# Designing an antibody Fv against a Brucellaceae mobilization protein

An aspartate, flanked on its helix by other aspartates and by hydrophobic side chains, is the most distinctive residue of the site. The target is a mobilization protein from Brucellaceae, possibly a single domain of it. All structures here are computed, as is every verdict on whether binding rises, falls or holds.

Target: MASSKQQAERLRKQRERQKEYRDRMRAERKPTRDDVARVFLHFMIAKAMKSGNQDGMEKLIDLLLDGLADQGFDKDASLDVIDDLIDR

Starting antibody Fv: VH: QVQLQQSGAELAKPGASVNLSCKASGYFFTLKYMHWVKQRPGQGLEWIGYINPSKGETSYNQQFKDKATLTADKSSSTAYMQLSRLTYEDSSVYYCARGRLPYPDRRGRMSVWGTGTTVTVSS VL: DVLMTQIPLSLPVSLGDQASISCRSSQNSLLSDNPNNLEWYLQKPGQSPKLLIYKVSNRASGVPDRFSGSGSGTDFTLKISRVEAEDLGVYYCFQSFQSPYTFGSGTKLEIK

Here is the predicted structure of the unmutated complex.
């Protein structure tokens, strides 16, 4: 009875608090760690493209796949993500 | 943006050869397969083969093994297909199409296509 | 060689109809190393082909969710839940689970 209702209310409040946090971070113009990582990644890809270092890019992809596999990520799914990132 | 710029229309006589080009821009040319596809007038699509531009590795549809030769020039980011000993059956539009990273399981998924080059074989 | 047979060859529809296109391979993809390497392409009149679906059921970037793919083994299907004018053209299935890679014969989606 009350336990089921109390759990639903707790989850709703958790989601509301998460939304409020994200809205505050946007209003303060403060990036998250993931925002910083994404900007860094785009910079590195753009620099590699301008330099024409395609062989180095291939080696970097191999290292990324190995590291992602060590963390338990599926190789084919990882390749799809990497393949799309190279197109950015 | 990713683009594949194909060379202009070719008019050739039976027995001649032509060299079609496909210049890639907007991505790392050597990191993805380049496929070639034939389309006869009013007909469907036929897969010719692919090249790994980094290593020059090729794979051909056996039907085209003695007809088409695929090469790539890394320095100009350009893929080439030479068609030899032309016959009237070779009159078609030929497309280049960019595939995926040259790893196992990544042979298809031609996500970007050139605009095609029309080859007309006529006496 | 794997023969990809498409049915129907011509599919007349009214706008807003559901459309279903079948593609059958002459060999069972489950016996290959890459059993899900099956794609759908659309070629609109006067244009180059465009990738719609990869790995049987995944929509390519920018492809509306009214397109869906399904199937395995020898039988694969593309469905369009509500046909729009921009969907008209010729649809091709493509297999790359076994070399040489092959396209289906094509299905022309056209107005009644």
């Amino acid at each position: 009875m009350a336990s089921s209702k109390q759990q639903a209310e707790r989850l709703r409040k958790q989601r509301e608090r998460q939304k409020e946090y994200r809205d505050r971070m946007r209003a303060e113009r403060k990036p998250t760690r993931d925002d910083v990582a994404r900007v860094f990644l785009h910079f590195m890809i753009a620099k590699a493209m301008k330099s024409g270092n395609q062989d180095g890019m291939e080696k970097l992809i191999d290292l990324l796949l190995d590291g992602l596999a060590d963390q338990g990520f599926d190789k084919d799914a990882s390749l799809d993500v990497i393949d799309d990132l190279i197109d950015r | 943006q990713v683009q594949l710029q194909q060379s202009g229309a070719e008019l050739a006589k039976p027995g001649a050869s032509v060299n079609l080009s496909c210049k890639a821009s907007g991505y790392f040319f050597t990191l993805k397969y380049m496929h070639w596809v034939k389309q006869r007038p009013g007909q469907g699509l036929e897969w010719i083969g692919y090249i790994n531009p980094s290593k020059g590795e090729t794979s051909y549809n056996q039907q085209f093994k003695d007809k088409a030769t695929l090469t790539a020039d890394k320095s100009s980011s350009t893929a080439y297909m030479q068609l030899s000993r032309l016959t009237y059956e070779d009159s078609s539009v030929y497309y280049c199409a960019r595939g995926r990273l040259p790893y196992p399981d990544r042979r298809g998924r031609m996500s970007v296509w050139g605009t095609g080059t029309t080859v007309t074989v006529s006496s | 060689d794997v023969l990809m047979t498409q049915i129907p060859l011509s599919l007349p529809v009214s706008l807003g109809d559901q459309a279903s296109i079948s593609c059958r391979s002459s060999q069972n993809s489950l016996l290959s190393d890459n059993p899900n390497n099956l794609e759908w392409y659309l070629q609109k009149p006067g244009q180059s082909p465009k990738l719609l679906i990869y790995k049987v059921s995944n929509r390519a970037s920018g492809v509306p969710d009214r397109f869906s793919g399904s199937g395995s083994g020898t039988d694969f299907t593309l469905k369009i839940s509500r046909v729009e004018a921009e969907d008209l053209g010729v649809y091709y299935c493509f297999q790359s689970f076994q070399s040489p890679y092959t396209f289906g014969s094509g299905t022309k989606l056209e107005i009644k």

H: and L: mark the binder's heavy and light chains, and target residues have no prefix. Numbering is sequential along each chain, not by an antibody scheme.

That aspartate is Asp83. At the start, basic residues of CDR-H3 face it and its neighbours Asp76 and Asp80, while CDR-H1 lies against Met49, Gln54 and Met57. Each design is built on the running best and compared with it.

## H:Tyr27→Phe, H:Thr30→His and H:Leu101→Gly

What do these changes do to binding? They are predicted to impair it. In CDR-H1, H:Tyr27 only grazes the target and H:Thr30 hydrogen-bonds to Gln54; in CDR-H3, H:Leu101 rests against Asp83. Glycine has no side chain to offer there, but the variant has no reliable pose, so the cause stays open.

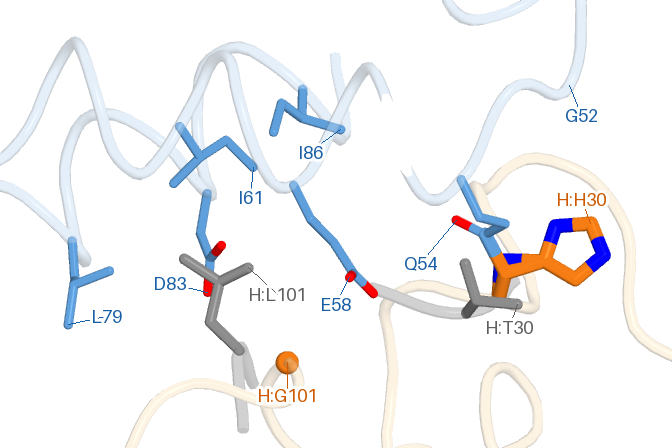
H:Thr30→His and H:Leu101→Gly near Gln54 and Asp83, with old side chains gray, new ones orange and target residues blue. Only one of the repeated predictions is pictured each time, with dashes for its possible hydrogen bonds; the discussion ignores those that don't recur across predictions.

## H:Leu101→Arg, H:Tyr103→Phe, H:Arg106→Asn and H:Arg109→Lys

Does the binder bind better with this CDR-H3? No, worse, by prediction. Phenylalanine lacks the hydroxyl that H:Tyr103 offers Asp62, and asparagine cannot replace the salt bridges from H:Arg106 to Asp76, Asp80 and Asp83. Either could matter, though no dependable pose emerges to check.

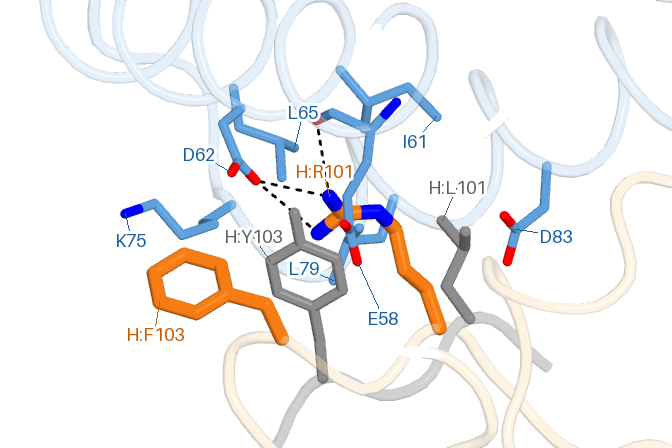
H:Leu101→Arg and H:Tyr103→Phe near Asp62, Leu65, Leu79 and Asp83.

## H:Lys32→Leu, H:Arg100→Asn and H:Asp105→Arg

What happens to affinity with these changes? Predicted affinity falls. H:Asp105→Arg removes a negative charge near Asp76, but H:Lys32 and H:Arg100 both give up charges that pair with Asp83 and its neighbours. That trade may be unfavorable; the new pose is too uncertain to say.

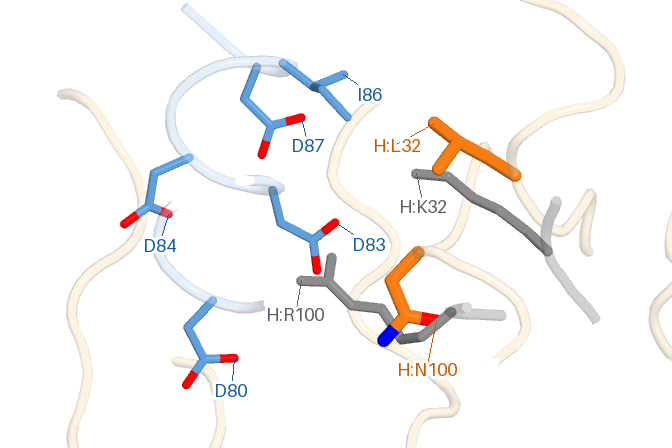
H:Arg100→Asn and H:Lys32→Leu beside Asp80, Asp83, Asp84 and Asp87.

## H:Phe28→Trp, H:Tyr103→Phe and H:Arg109→Thr

Is this a worse binder than the running best? No, it is predicted to bind about the same. The pose shifts: H:Trp28 meets His42, Ile45, Ala46 and Ile86, where phenylalanine met Ala48, Met49 and Met57. H:Phe103 moves to Glu58 and Ile61, and H:Thr109 loses the salt bridge to Asp80. Gains and losses seem to cancel, and the starting design remains the running best.

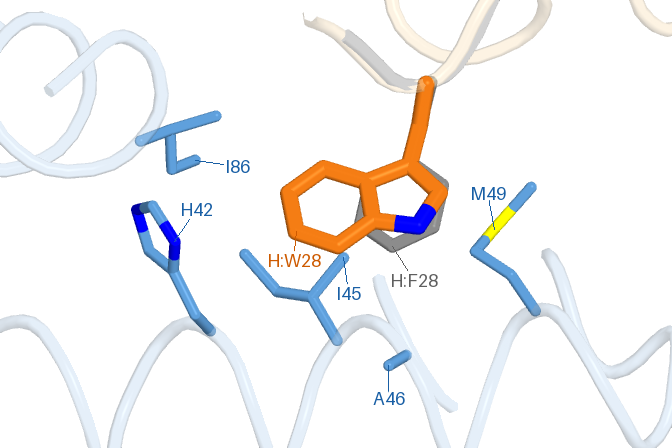
H:Phe28→Trp near His42, Ile45, Ala46 and Ile86, with the old binder laid onto the new pose.

## H:Phe28→Ile, H:Arg100→Lys and H:Pro102→Lys

These changes would impair recognition of the target: true? Not true; predicted recognition improves. H:Ile28 fits against Met49, Gln54 and Met57. H:Lys100 still leans on Asp83, without arginine's salt bridges. H:Lys102 pairs with Glu58, where proline made no lasting contact, and H:Leu101 gains Ile82 and Ile86. The credit cannot be divided, and all three changes carry forward.

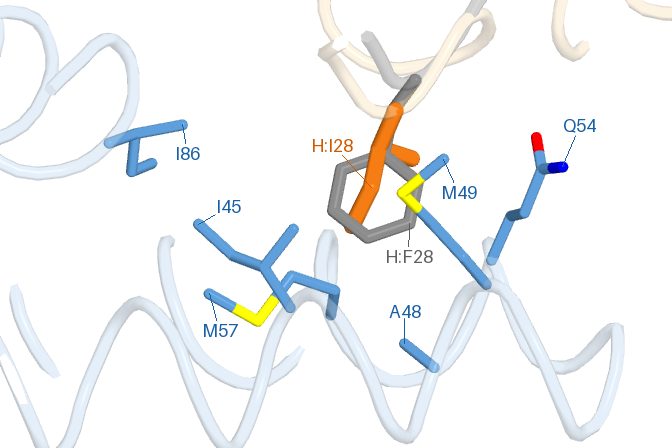
H:Phe28→Ile among Ala48, Met49, Gln54 and Met57.

## H:Thr30→Leu

How does binding respond to H:Thr30→Leu? It weakens in the model. Leucine still lies against Gln54, but threonine's side-chain hydrogen bond gives way to one from the backbone. Farther off, H:Arg106 and H:Arg109 lose polar contacts with Asp76. The longer side chain may seat the binder less well.

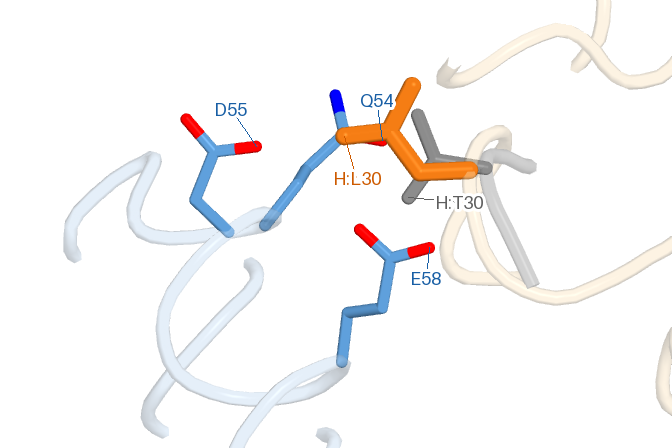
H:Thr30→Leu near Gln54, Asp55 and Glu58.

## H:Lys100→Tyr, H:Tyr103→Phe, H:Arg106→Asp and L:Tyr54→Pro

Does this set give better binding? No, the prediction is far worse, with no trustworthy pose. H:Asp106 puts a negative charge where arginine paired with Asp76, Asp80 and Asp83, so repulsion is a likely contributor. The side chain resting on Asp83 is also replaced, and the hydroxyls that bond H:Tyr103 to Lys75 and framework residue L:Tyr54 to Asp80 are removed.

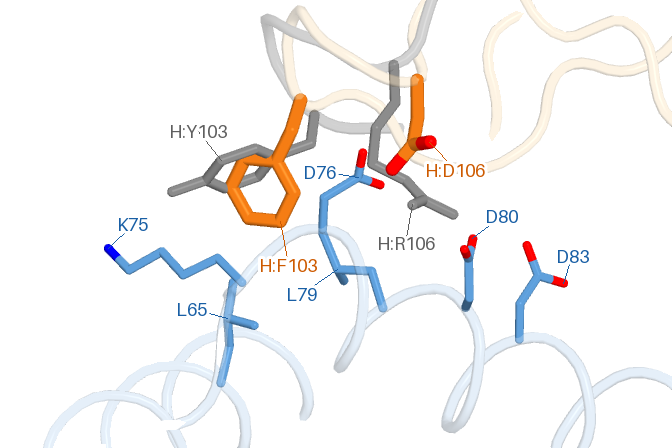
H:Tyr103→Phe and H:Arg106→Asp near Lys75, Asp76, Asp80 and Asp83, with the variant laid onto the earlier design's pose.

## H:Thr30→Val, H:Asp105→Thr, L:Leu38→Phe and L:Asn58→Arg

Where does affinity go with these changes? Computed affinity rises. Valine, shaped like threonine, stays against Gln54 and bonds to it through the backbone. In CDR-L2, L:Arg58 forms a salt bridge with Asp80, which asparagine hardly reached, and framework residue H:Lys74 picks up Gln54 and Asp55. H:105 and L:38 make no lasting contact before or after, though shedding a negative charge may suit this acidic surface. No change is isolated, and all four join the running best.

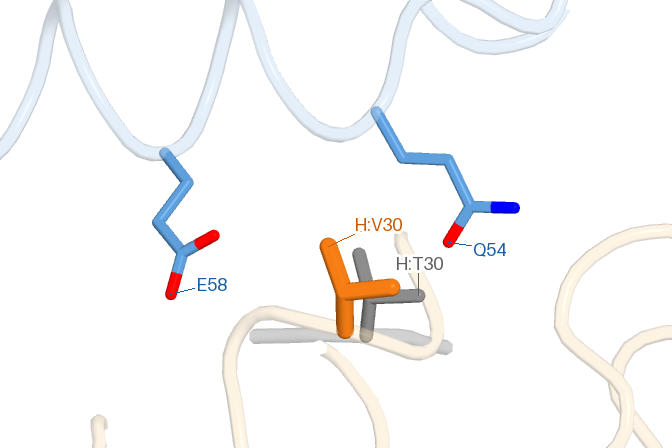
H:Thr30→Val beside Gln54 and Glu58.

## H:Met110→Leu

Is the binder worse after H:Met110→Leu? Yes, it is predicted to bind far worse. Neither side chain holds a contact with the target, so direct contacts do not explain this. H:Tyr103 switches its hydrogen bond from Lys75 to Asp62 and H:Leu31 leaves Ile61, hinting that methionine supports the shape of CDR-H3.

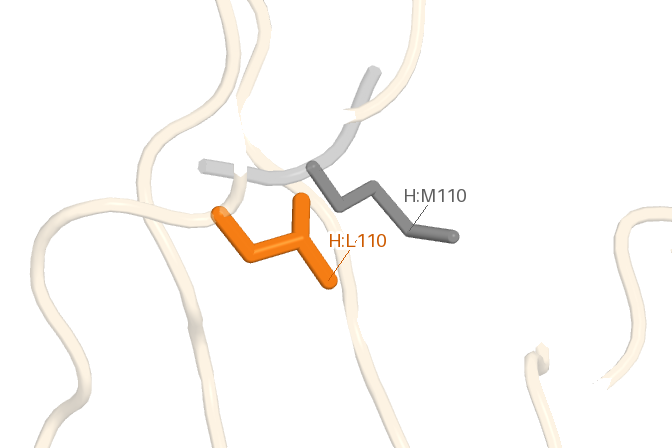
H:Met110→Leu, with no target residue close enough to be drawn.

## H:Ile28→Phe, H:Leu101→Met, H:Arg106→Pro and L:Lys55→Gln

Would it be true to say these changes impair recognition? True, and severely, by prediction. H:Pro106 and L:Gln55 lose the salt bridges their predecessors made to the aspartates, including Asp76 and Asp80. H:Phe28 trades Ile45 for Ala48, and H:Met101 loses Ile86 and a backbone bond to Asp83. The lost charge pairing is a plausible cause, though not an isolated one.

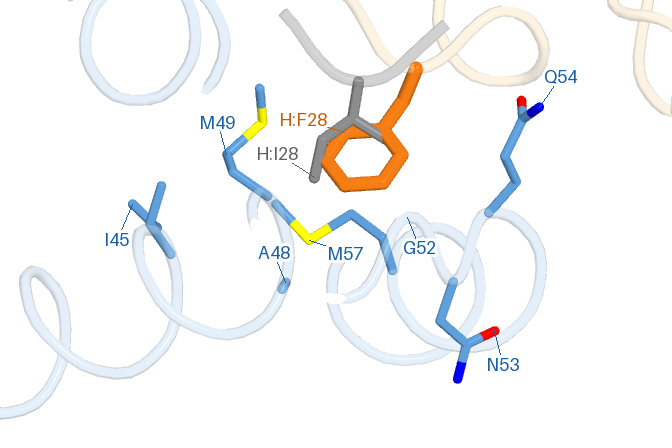
H:Ile28→Phe among Ile45, Ala48, Met49, Gln54 and Met57.

## H:Lys32→Asn

What does H:Lys32→Asn mean for binding? A large predicted loss. Lysine reaches from CDR-H1 to form salt bridges with Asp83 and Asp87, while the shorter, neutral asparagine reaches neither. H:Leu31 also leaves Ile61 and H:Leu101 leaves Leu79, so lysine may help position both loops as well as supply charge.

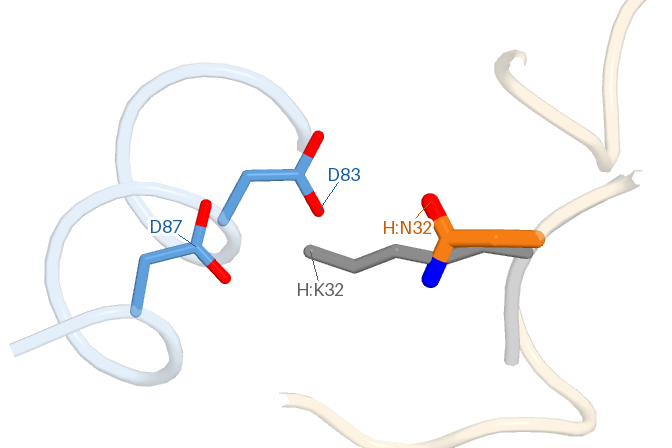
H:Lys32→Asn near Asp83 and Asp87.

## H:Lys100→Ser

Does H:Lys100→Ser make the binder bind better? No, modelled binding is far worse. Lysine lies along Asp83, which serine scarcely meets, and H:Tyr103 lets go of Lys75. Length and positive charge disappear together, and either could matter beside an aspartate.

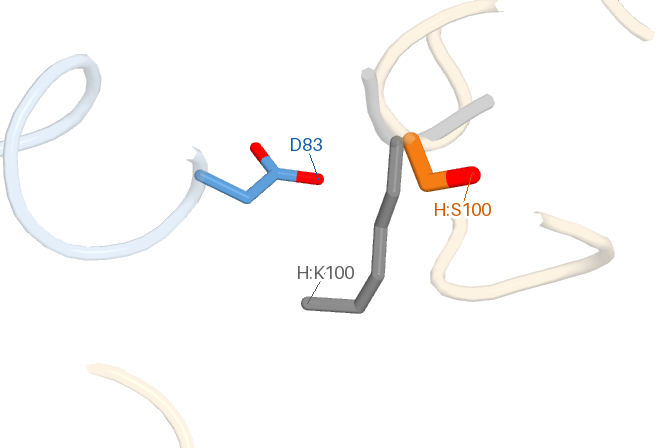
H:Lys100→Ser beside Asp83.

## H:Val30→Gly

What becomes of affinity with H:Val30→Gly? It is predicted to fall steeply. The backbone bond to Gln54 survives, but the side-chain packing goes, as do the bonds from H:Ser54 to Glu58 and H:Lys74 to Gln54. Since leucine also fared poorly, this position seems to prefer a compact, branched side chain.

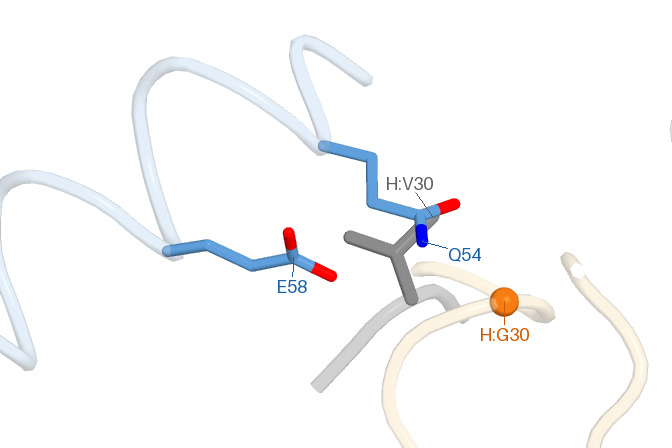
H:Val30→Gly near Gln54 and Glu58.

## H:Ile28→Leu

Does H:Ile28→Leu leave a worse binder than the running best? Yes, far worse in the prediction. Leucine keeps Met49, Gln54 and Met57 but misses Ile45, and H:Arg106 loosens from Asp76 and Leu79. The two side chains are isomers, so the position of the branch probably matters more than hydrophobicity alone.

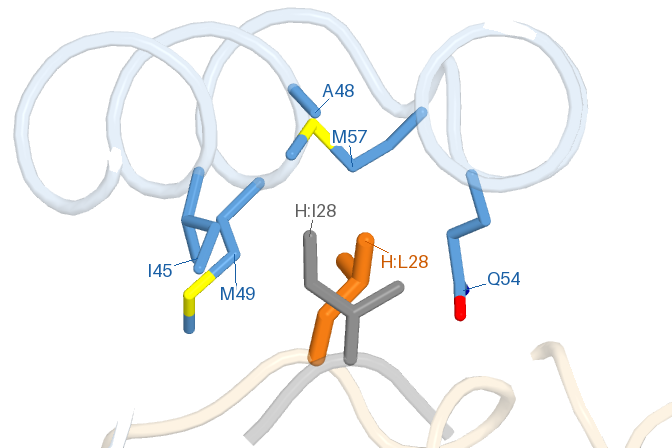
H:Ile28→Leu among Ile45, Met49, Gln54 and Met57.

## H:Ile28→Phe, H:Val30→Thr, H:Lys100→Arg and L:Arg58→Asn

Restoring these starting residues would impair recognition: true? True, predicted recognition suffers greatly. H:Phe28 misses Ile45, L:Asn58 loses Asp80, and H:Lys74 releases Gln54 and Asp55. H:Thr30 regains its side-chain bond to Gln54 and H:Arg100 pairs with Asp80 instead of resting on Asp83, but these apparently do not compensate.

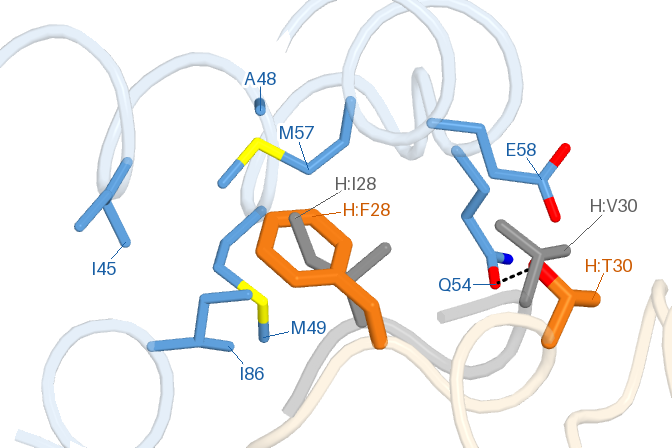
H:Ile28→Phe and H:Val30→Thr near Ile45, Met49, Gln54 and Glu58.

## H:Tyr103→Val

And binding with H:Tyr103→Val? It is predicted to be much impaired. Tyrosine spans Leu65, Lys75 and Leu79 and hydrogen-bonds to Lys75, whereas valine reaches only Leu79. The ring's reach may matter more than its hydroxyl, since an earlier design with phenylalanine held steady, though with other changes and a shifted pose.

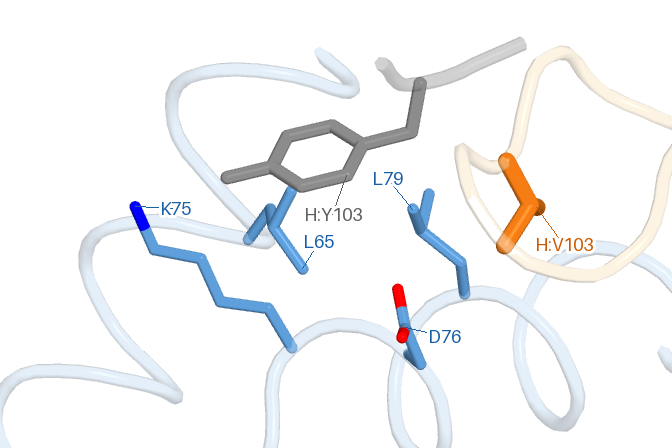
H:Tyr103→Val near Leu65, Lys75 and Leu79.

## H:Arg98→Ala

Does the binder bind better with H:Arg98→Ala? Yes, better, by prediction, and the change is kept. At the base of CDR-H3, arginine's salt bridge to Asp87 disappears and alanine adds no contact. H:Lys32 loses its salt bridges too, and H:Leu101 leaves Ile86. The contacts do not explain the gain; perhaps a small residue lets the loop settle. This also suggests that the value of H:Lys32 goes beyond its salt bridges.

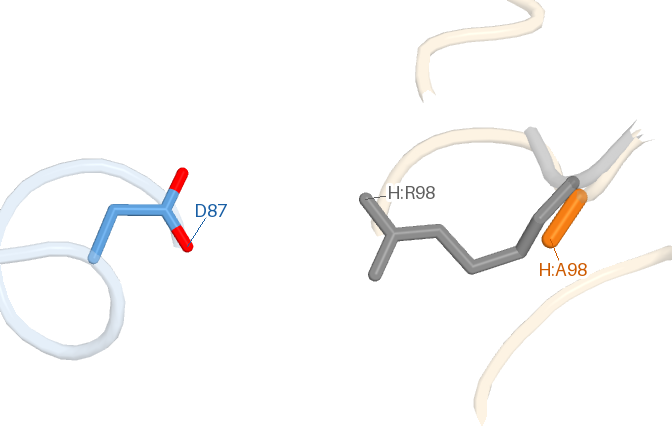
H:Arg98→Ala near Asp87.

## What this target wants from a binder

The design carrying H:Arg98→Ala is the best overall, with a confidently modelled interface and predicted binding far better than at the start.

Final antibody Fv: VH: QVQLQQSGAELAKPGASVNLSCKASGYIFVLKYMHWVKQRPGQGLEWIGYINPSKGETSYNQQFKDKATLTADKSSSTAYMQLSRLTYEDSSVYYCAAGKLKYPTRRGRMSVWGTGTTVTVSS VL: DVLMTQIPLSLPVSLGDQASISCRSSQNSLLSDNPNNFEWYLQKPGQSPKLLIYKVSRRASGVPDRFSGSGSGTDFTLKISRVEAEDLGVYYCFQSFQSPYTFGSGTKLEIK

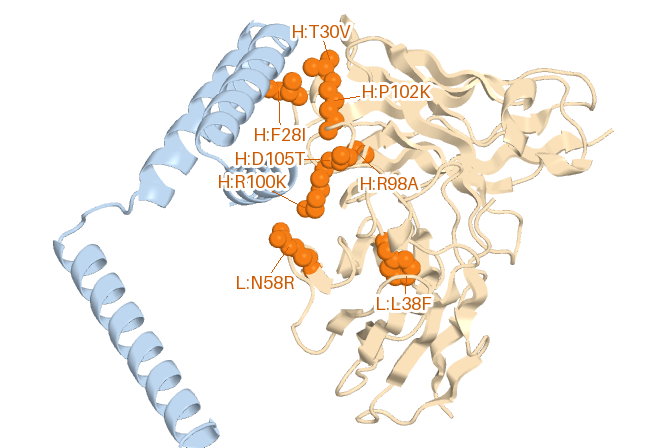
The final complex, with the target pale blue, the binder pale orange and side chains that differ from the start as orange spheres.

In CDR-H1, the predictions favor compact, branched side chains: isoleucine at H:28 against Ile45, Met49 and Met57, and valine at H:30 against Gln54. In CDR-H3, they favor leucine at H:101 on Leu79, Ile82 and Asp83, and an aromatic ring at H:103 reaching Leu65 and Lys75.

The acidic surface is best served by long, basic side chains: H:Lys100 on Asp83, H:Lys102 at Glu58, and H:Arg106, H:Arg109, L:Lys55 and L:Arg58 around Asp76 and Asp80. Support for most of these comes from contacts and grouped changes. Not every salt bridge helps, since alanine is preferred to arginine at H:98.

The predictions argue against leucine at H:28, glycine or leucine at H:30, short side chains at H:100 or H:103 and, less directly, removing or reversing the charge at H:106. They also favor keeping H:Lys32 and H:Met110, although neither holds a lasting contact with the target in the final model.